# Nanobody substitutions against a Chryseobacterium sorting domain protein

The target is a secretion system C-terminal sorting domain-containing protein from the Chryseobacterium group.

Target sequence: MAVSDVNKVSFKYYPNPVKDILTLSSSEKVNSISIYNVAGQLIKSNKDANTIDMSTLSTGIYLIKTNIGSEIQTFKVIKK

Starting nanobody, numbered sequentially: EVQLVESGGGLVQAGGSLRLSCVASGITDPGAWQAWYRQPPGNERDWVATIFDDYIVYADSVKGRFTVSRDNAKNTLYLQMNSLEPEDTATYYCWDIQKTIWGQGTLVTVSS

The predicted pose of the binder on its target:
């Protein structure tokens, strides 16, 4: 079964859990990274960078929204 | 192009129940990150609950009374509200985190 969705751009993110810096790796340009808490509140964002500093955030689950190429990607990470 | 349309709001007496629906038009990701918010009259929007993947998180004020569910075949997010109190009176909105879009809202009025 092809559970195909609109998130076709291949990328990696690491580390997870993350202590300090979250890094995204993709052949497409990472245009932005936005960090949301579980309430959907925007905590932090950047532009034109494939890393984002999470060192000041509390331990927990965070939602990441990233624009890679022309696509929006979302995933969760664990902050330790 | 995605639009969110909430429905199911209305007037209900305290202790009653309502079920809200949020229908997404267009193609949506089955694991989409969606939330319910509410805006009491004269106040800011307050977070109610979030669903992402198989995970659901509730605000403390609604735990045990409200239940979120999702029917991916119908592209519909639900909020079952039980044991309603007057402080639950608000316009309820659904929100899609990935697309950063809000619905138009549906008014819930809980009378004492």
């Amino acid at each position: 079964m092809a559970v195909s969705d609109v998130n076709k751009v291949s990328f990696k993110y690491y580390p997870n859990p993350v202590k300090d810096i979250l890094t995204l790796s993709s052949s497409e340009k990472v245009n932005s990274i936005s960090i949301y808490n579980v309430a959907g509140q925007l905590i932090k964002s950047n532009k034109d960078a494939n890393t984002i500093d999470m060192s000041t955030l509390s331990t927990g689950i965070y939602l990441i929204k990233t624009n890679i190429g022309s696509e929006i990607q979302t995933f969760k990470v664990i902050k330790k | 192009e995605v639009q969110l349309v909430e429905s199911g709001g209305g007037l209900v007496q305290a202790g009653g129940s309502l079920r809200l629906s949020c229908v997404a038009s267009g193609i949506t990701d089955p694991g989409a990150w969606q939330a319910w918010y509410r805006q009491p009259p004269g106040n800011e929007r307050d977070w109610v609950a979030t669903i992402f993947d198989d995970y659901i998180v509730y605000a403390d004020s609604v735990k045990g009374r409200f239940t979120v569910s999702r029917d991916n075949a119908k592209n519909t997010l639900y909020l079952q509200m039980n044991s309603l109190e007057p402080e639950d009176t608000a316009t309820y909105y659904c929100w899609d985190i990935q697309k950063t879009i809000w619905g138009q809202g549906t008014l819930v009025t809980v009378s004492s």

All structures and effects below come from a structural model and remain unverified predictions.

## Round 1: T50L + I97W

T50L + I97W is predicted to impair binding, so the starting design remains the running best. Originally, Thr50 in CDR2 hydrogen-bonds to the backbone of target Val38, while Ile97 in CDR3 grazes target Gly40, Leu63 and Lys65. Leucine's side chain cannot make that bond, but the variant has no reliable pose to confirm a cause.

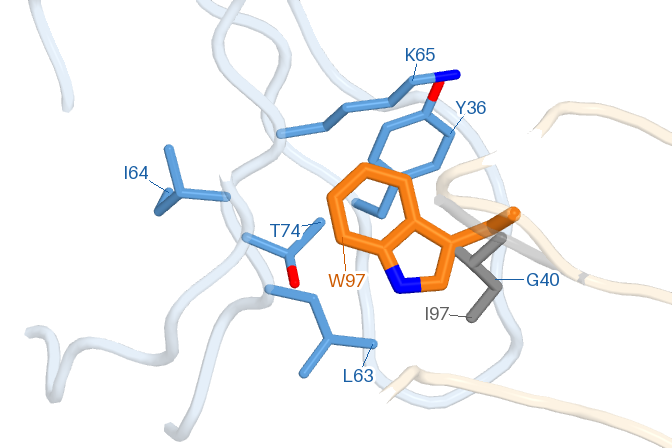
I97W overlaid on the earlier pose near target Gly40, Leu63 and Lys65, with the old side chain gray, the new orange and target residues blue. The close-ups each come from a single predicted structure, whose polar contacts are dashed; the text goes by what most predictions agree on, which may be fewer bonds.

## Round 2: G31L + I97F

With G31L + I97F, predicted affinity rises, giving a new running best. Position 31 in CDR1 makes no steady contact either way. The pose shifts: Phe97's backbone hydrogen-bonds to target Lys65, binder Gln98 loses its equivalent bond, and binder Phe52 gains target Thr74 and Phe75. The benefit may come from this reseating.

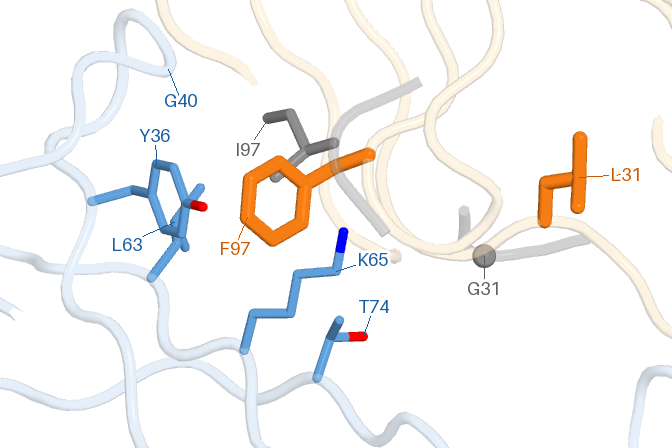
I97F and G31L, with target Tyr36, Leu63 and Lys65.

## Round 3: D29I + F52S

D29I + F52S is predicted to destabilize the complex severely and is dropped. Asp29 in CDR1 had no steady contact, whereas Phe52 in CDR2 lay against target Leu63, Thr74, Phe75 and Lys76. The variant cannot be placed confidently; a small, polar serine probably leaves this largely hydrophobic patch uncovered.

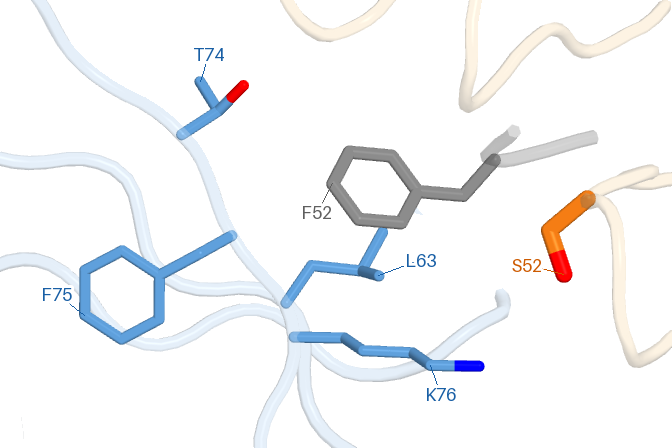
F52S, with target Leu63, Thr74, Phe75 and Lys76.

## Round 4: D29W + T50S

D29W + T50S is a poorer predicted binder and is set aside. Binder position 29 still lacks steady contact, and Ser50 keeps the hydrogen bond to target Val38. Binder Phe52 trades target Thr74 and Phe75 for Val38, and binder Phe97 gains target Leu63. Threonine's methyl group may help position CDR2, though its effect is not isolated.

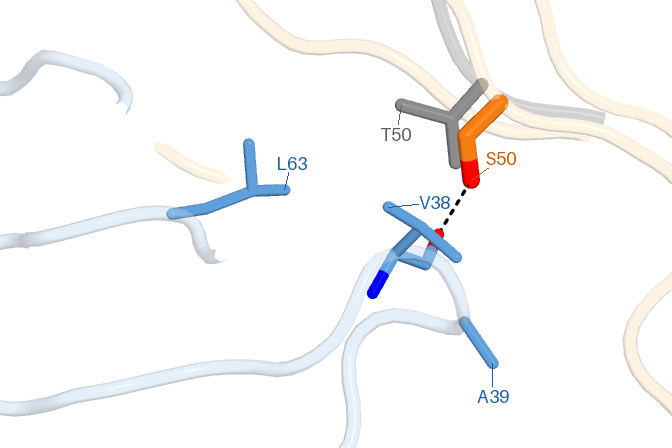
T50S, with target Val38, Ala39 and Leu63.

## Round 5: F52W + F97W

Predicted affinity falls with F52W + F97W, leaving the running best unchanged. Trp52 leaves target Thr74 and Phe75 and spreads toward Asn37, Val38, Ile61 and Tyr62. Trp97 adds target Tyr36, Gly40 and Leu63, while binder Gln98 loses target Thr74. The larger rings touch more, but may fit less well.

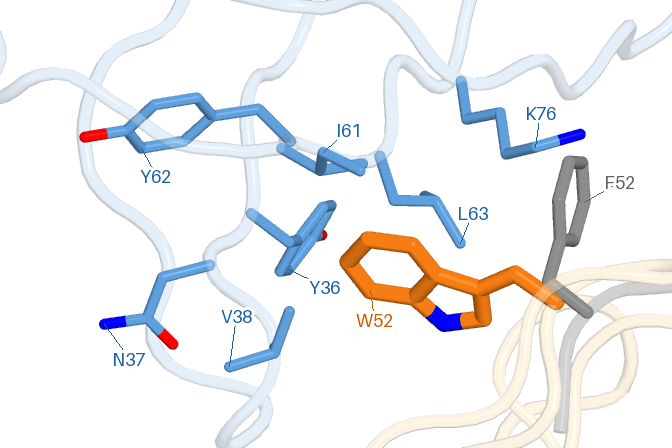
F52W, with target Asn37, Val38, Ile61, Tyr62 and Leu63.

## Round 6: F52L + F97I

F52L + F97I is predicted to impair binding and is not kept. Leu52 retains phenylalanine's target contacts except Thr74. Ile97 keeps the backbone bond to target Lys65 and adds Tyr36. These modest differences do not clearly explain the result.

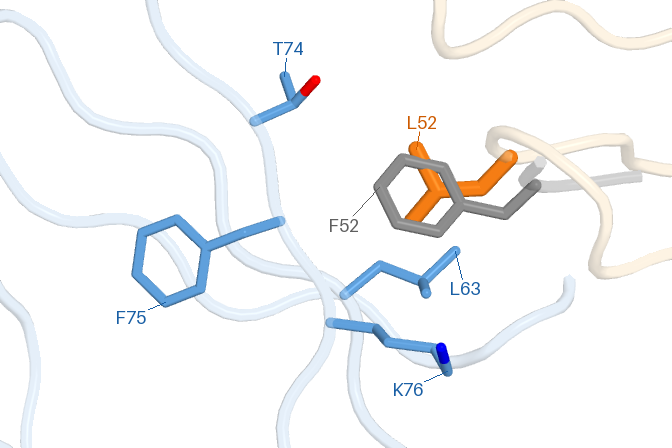
F52L, with target Leu63, Thr74, Phe75 and Lys76.

## Round 7: Y55W + F97L

Y55W + F97L is predicted to destabilize the complex, so the running best stands. In CDR2, Trp55 keeps tyrosine's contacts with target Ile61 and Lys76 and adds Val38. Leu97 retains the backbone bond and rests against target Tyr36 and Lys65. No lost contact accounts for the decline.

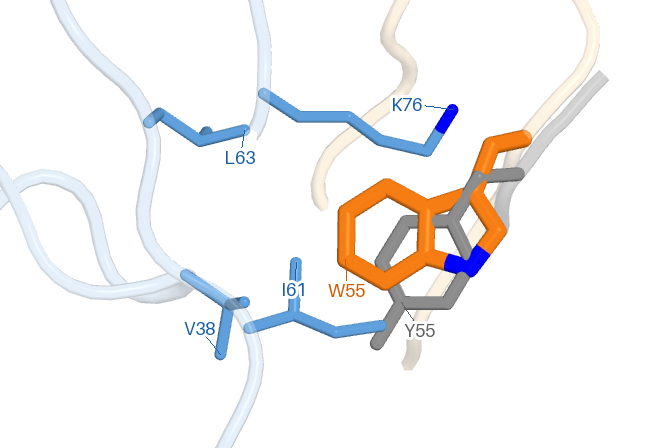
Y55W, with target Val38, Ile61 and Lys76.

## Round 8: F52R + Y55F + F97E

Predicted affinity falls sharply with F52R + Y55F + F97E, which is discarded. No dependable pose emerges. Arg52 would bring a positive charge toward target Leu63 and Lys76, and Glu97 replaces another hydrophobic ring with a charge. Both could be costly to bury, while Phe55 loses only a hydroxyl.

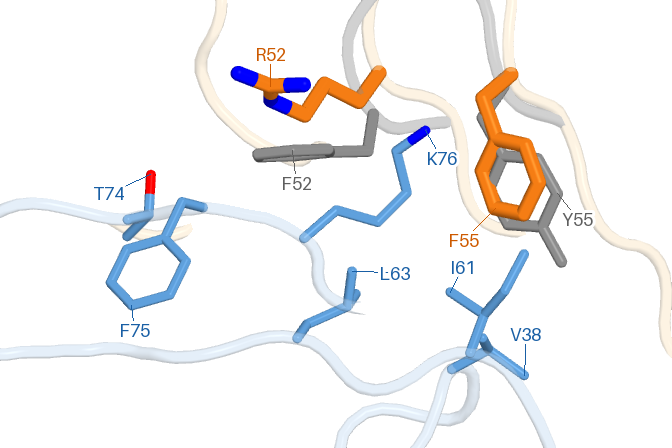
Y55F and F52R overlaid on the earlier pose, with target Ile61, Leu63 and Lys76.

## Round 9: D29Y + Y55Q

D29Y + Y55Q is a poorer predicted binder and goes no further. Tyr29 finds no steady partner. Tyr55 lay against target Ile61 and Lys76, but Gln55 only brushes Ile61, suggesting that a flexible amide covers this surface poorly. The pose also shifts, taking binder Trp33 and Phe52 off target Thr74.

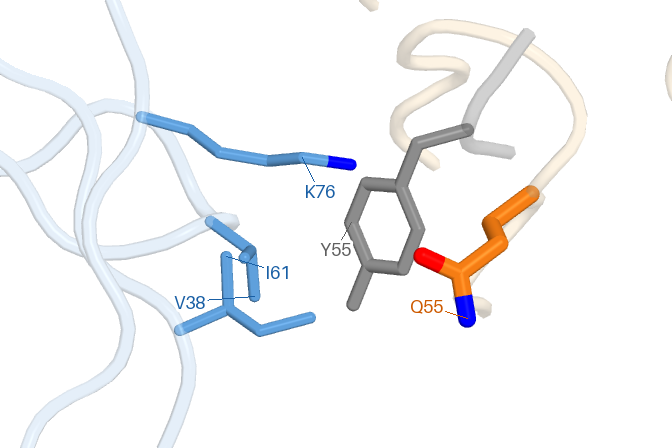
Y55Q, with target Val38, Ile61 and Lys76.

## Round 10: F52V + V57F + Q98K

F52V + V57F + Q98K is predicted to improve binding and becomes the running best. In a shifted pose, Val52 keeps only target Leu63, while Phe57 in CDR2 extends valine's contact with target Val38 to Ile61. Binder Trp33 picks up target Phe75 and Lys76. In CDR3, Lys98 just brushes target Thr74, lacking glutamine's bond to the Ile72 backbone. Redistributing hydrophobic bulk may help, but no substitution is isolated.

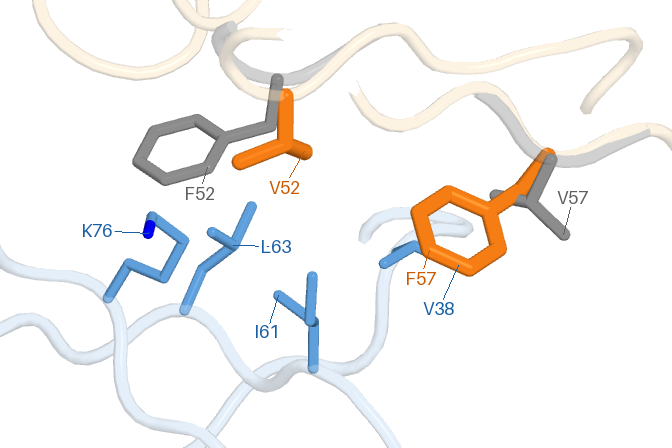
F52V and V57F, with the old binder overlaid on the new pose near target Val38, Ile61 and Leu63.

## Round 11: D29E + W33I

D29E + W33I is predicted to stabilize the complex and is carried forward. Binder position 29 still makes no steady contact. In CDR1, Trp33 touched target Leu63, Thr74, Phe75 and Lys76, whereas Ile33 touches only Leu63. Binder Asp53 and Tyr55 now press against target Lys76, and binder Phe97 reaches target Ile64. Removing the bulky indole may let these residues settle closer.

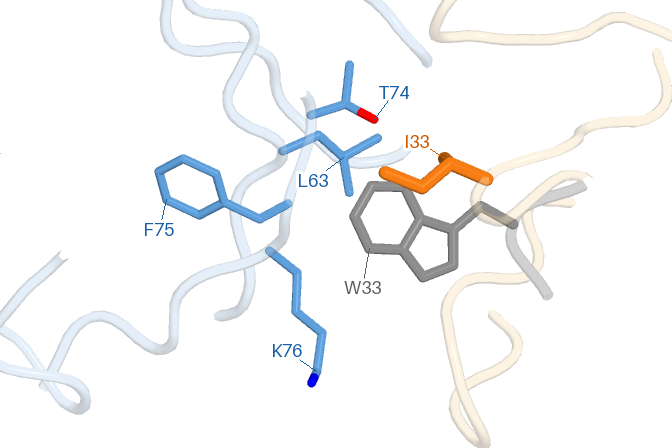
W33I, with target Leu63, Thr74, Phe75 and Lys76.

## Round 12: V52M + F57M + K98E

V52M + F57M + K98E is a much poorer predicted binder and is dropped. Met52 gains target Ile61 as Met57 loses it. In the running best, Lys98 has come to lie against target Ile72 and hydrogen-bond to its backbone. Glu98 loses both interactions, bonding through its own backbone to target Lys65. That loss and the missing ring at binder position 57 are plausible causes.

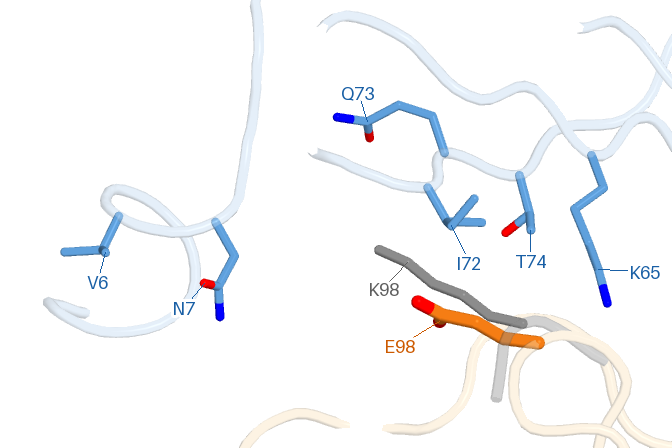
K98E, with target Lys65, Ile72, Gln73 and Thr74.

## Round 13: V52F + D53N + Y55I

V52F + D53N + Y55I is predicted to impair binding greatly and is not retained. Asp53 in CDR2 forms a salt bridge with target Lys76, but neutral Asn53 makes no steady contact. Phe52 loses target Leu63, and Ile55 loses target Ile61 and scarcely reaches Lys76. Lost charge pairing and hydrophobic cover probably both matter.

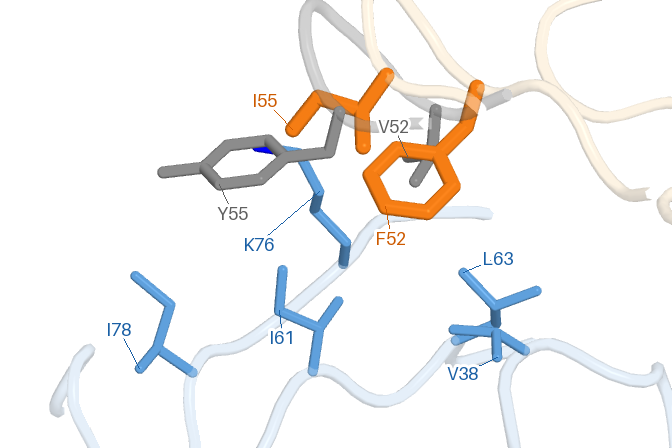
V52F and Y55I, with target Ile61, Leu63 and Lys76.

## Round 14: F57M + F97S

With F57M + F97S, predicted affinity falls steeply, and the running best stays. The model finds no convincing pose. Phe57 covered target Val38 and Ile61, and Phe97 by now contacted target Tyr36, Leu63, Ile64, Lys65 and Thr74. Serine is probably too small and polar to fill that site.

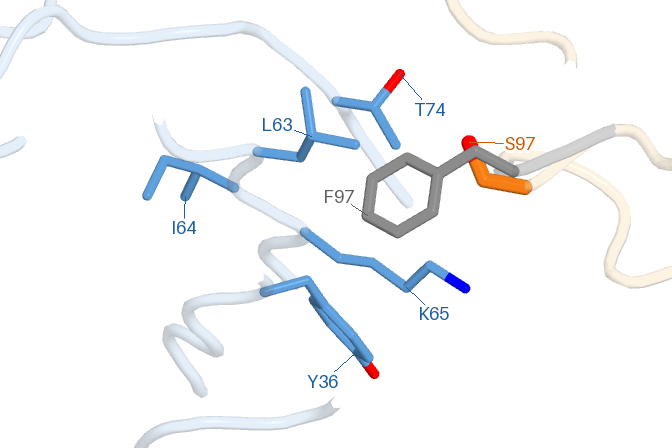
F97S overlaid on the earlier pose, with target Tyr36, Leu63, Ile64, Lys65 and Thr74.

## Round 15: T100N

T100N is a better predicted binder and takes over as the running best. Thr100 in CDR3 hydrogen-bonded to target Lys65, which Asn100 merely grazes. Binder Trp95 gains contact with target Gly40, while binder Asp53 loses packing against target Lys76 but keeps the salt bridge. Threonine's bond appears dispensable, though the contacts leave the gain unexplained.

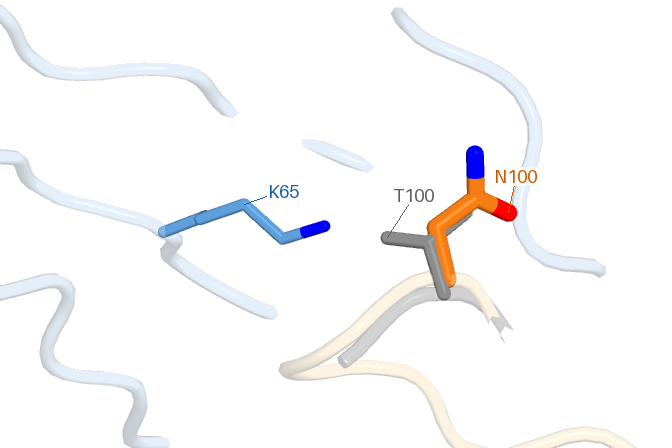
T100N, with target Lys65.

## Round 16: F97Y

F97Y is predicted to destabilize the complex strongly and is discarded. Tyr97 keeps phenylalanine's contacts and adds hydrogen bonds to the backbone of target Leu63 and Lys65. However, binder Trp95 loses target Gly40, and binder Lys98 loses its hold on target Ile72. Accommodating the hydroxyl may displace CDR3 at a cost those bonds cannot repay.

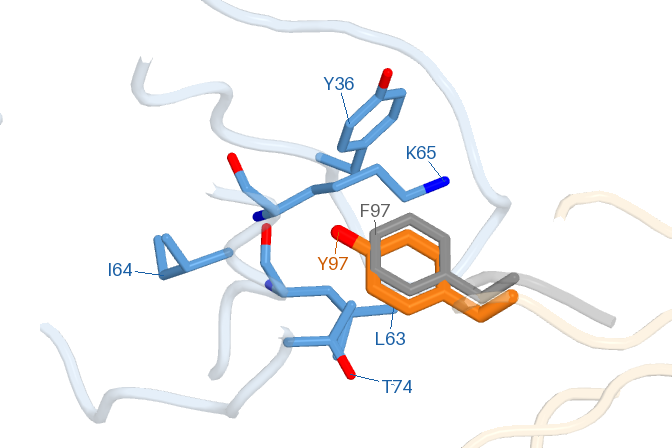
F97Y, with target Tyr36, Leu63, Ile64, Lys65 and Thr74.

## Round 17: Y55F + F97I + K98R

Y55F + F97I + K98R is a far poorer predicted binder and is not adopted. Its pose is too uncertain to assign contacts. Phe55 and Arg98 are conservative changes, although arginine might disturb lysine's bond to target Ile72. Ile97 removes the ring lying between target Tyr36 and Thr74, which may matter more.

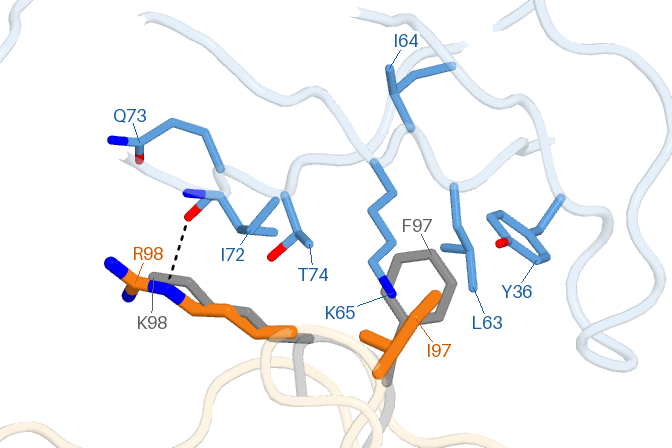
F97I and K98R overlaid on the earlier pose, with target Tyr36, Lys65, Ile72 and Thr74.

## The final design and what the target wants

The best design overall comes from round 15 and carries D29E + G31L + W33I + F52V + V57F + I97F + Q98K + T100N. It is a much better predicted binder than the start, with a confidently modelled interface.

Final sequence: EVQLVESGGGLVQAGGSLRLSCVASGITEPLAIQAWYRQPPGNERDWVATIVDDYIFYADSVKGRFTVSRDNAKNTLYLQMNSLEPEDTATYYCWDFKKNIWGQGTLVTVSS

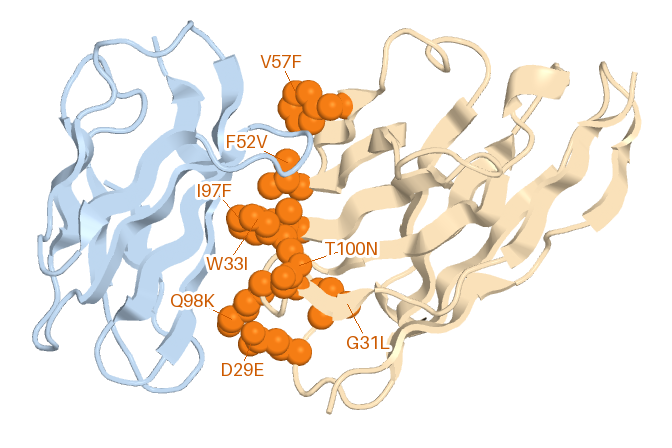
The final complex, with the target pale blue, the binder pale orange and side chains that differ from the start as orange spheres.

The predictions favor hydrophobic cover of the target's strand surface. Binder Phe97 spans target Tyr36, Leu63, Ile64, Lys65 and Thr74, and even tyrosine is a poor replacement. Other preferences rest on combined substitutions: compact Ile33 and Val52 against target Leu63, and aromatic Tyr55 and Phe57 over target Ile61, extending to Lys76 and Val38 respectively.

They also favor keeping the surrounding polar anchors. Binder Asp53 pairs with target Lys76, while binder Tyr37, Thr50 and Lys98 hydrogen-bond to the backbone of target Ala39, Val38 and Ile72 respectively. Binder Trp47 and Trp95 cover the target loop from Val38 to Gly40, and asparagine is preferred to threonine at binder position 100.

The predictions argue against polar or charged side chains at binder positions 52 and 97, and against adding bulk or hydrogen bonds simply to make more contacts.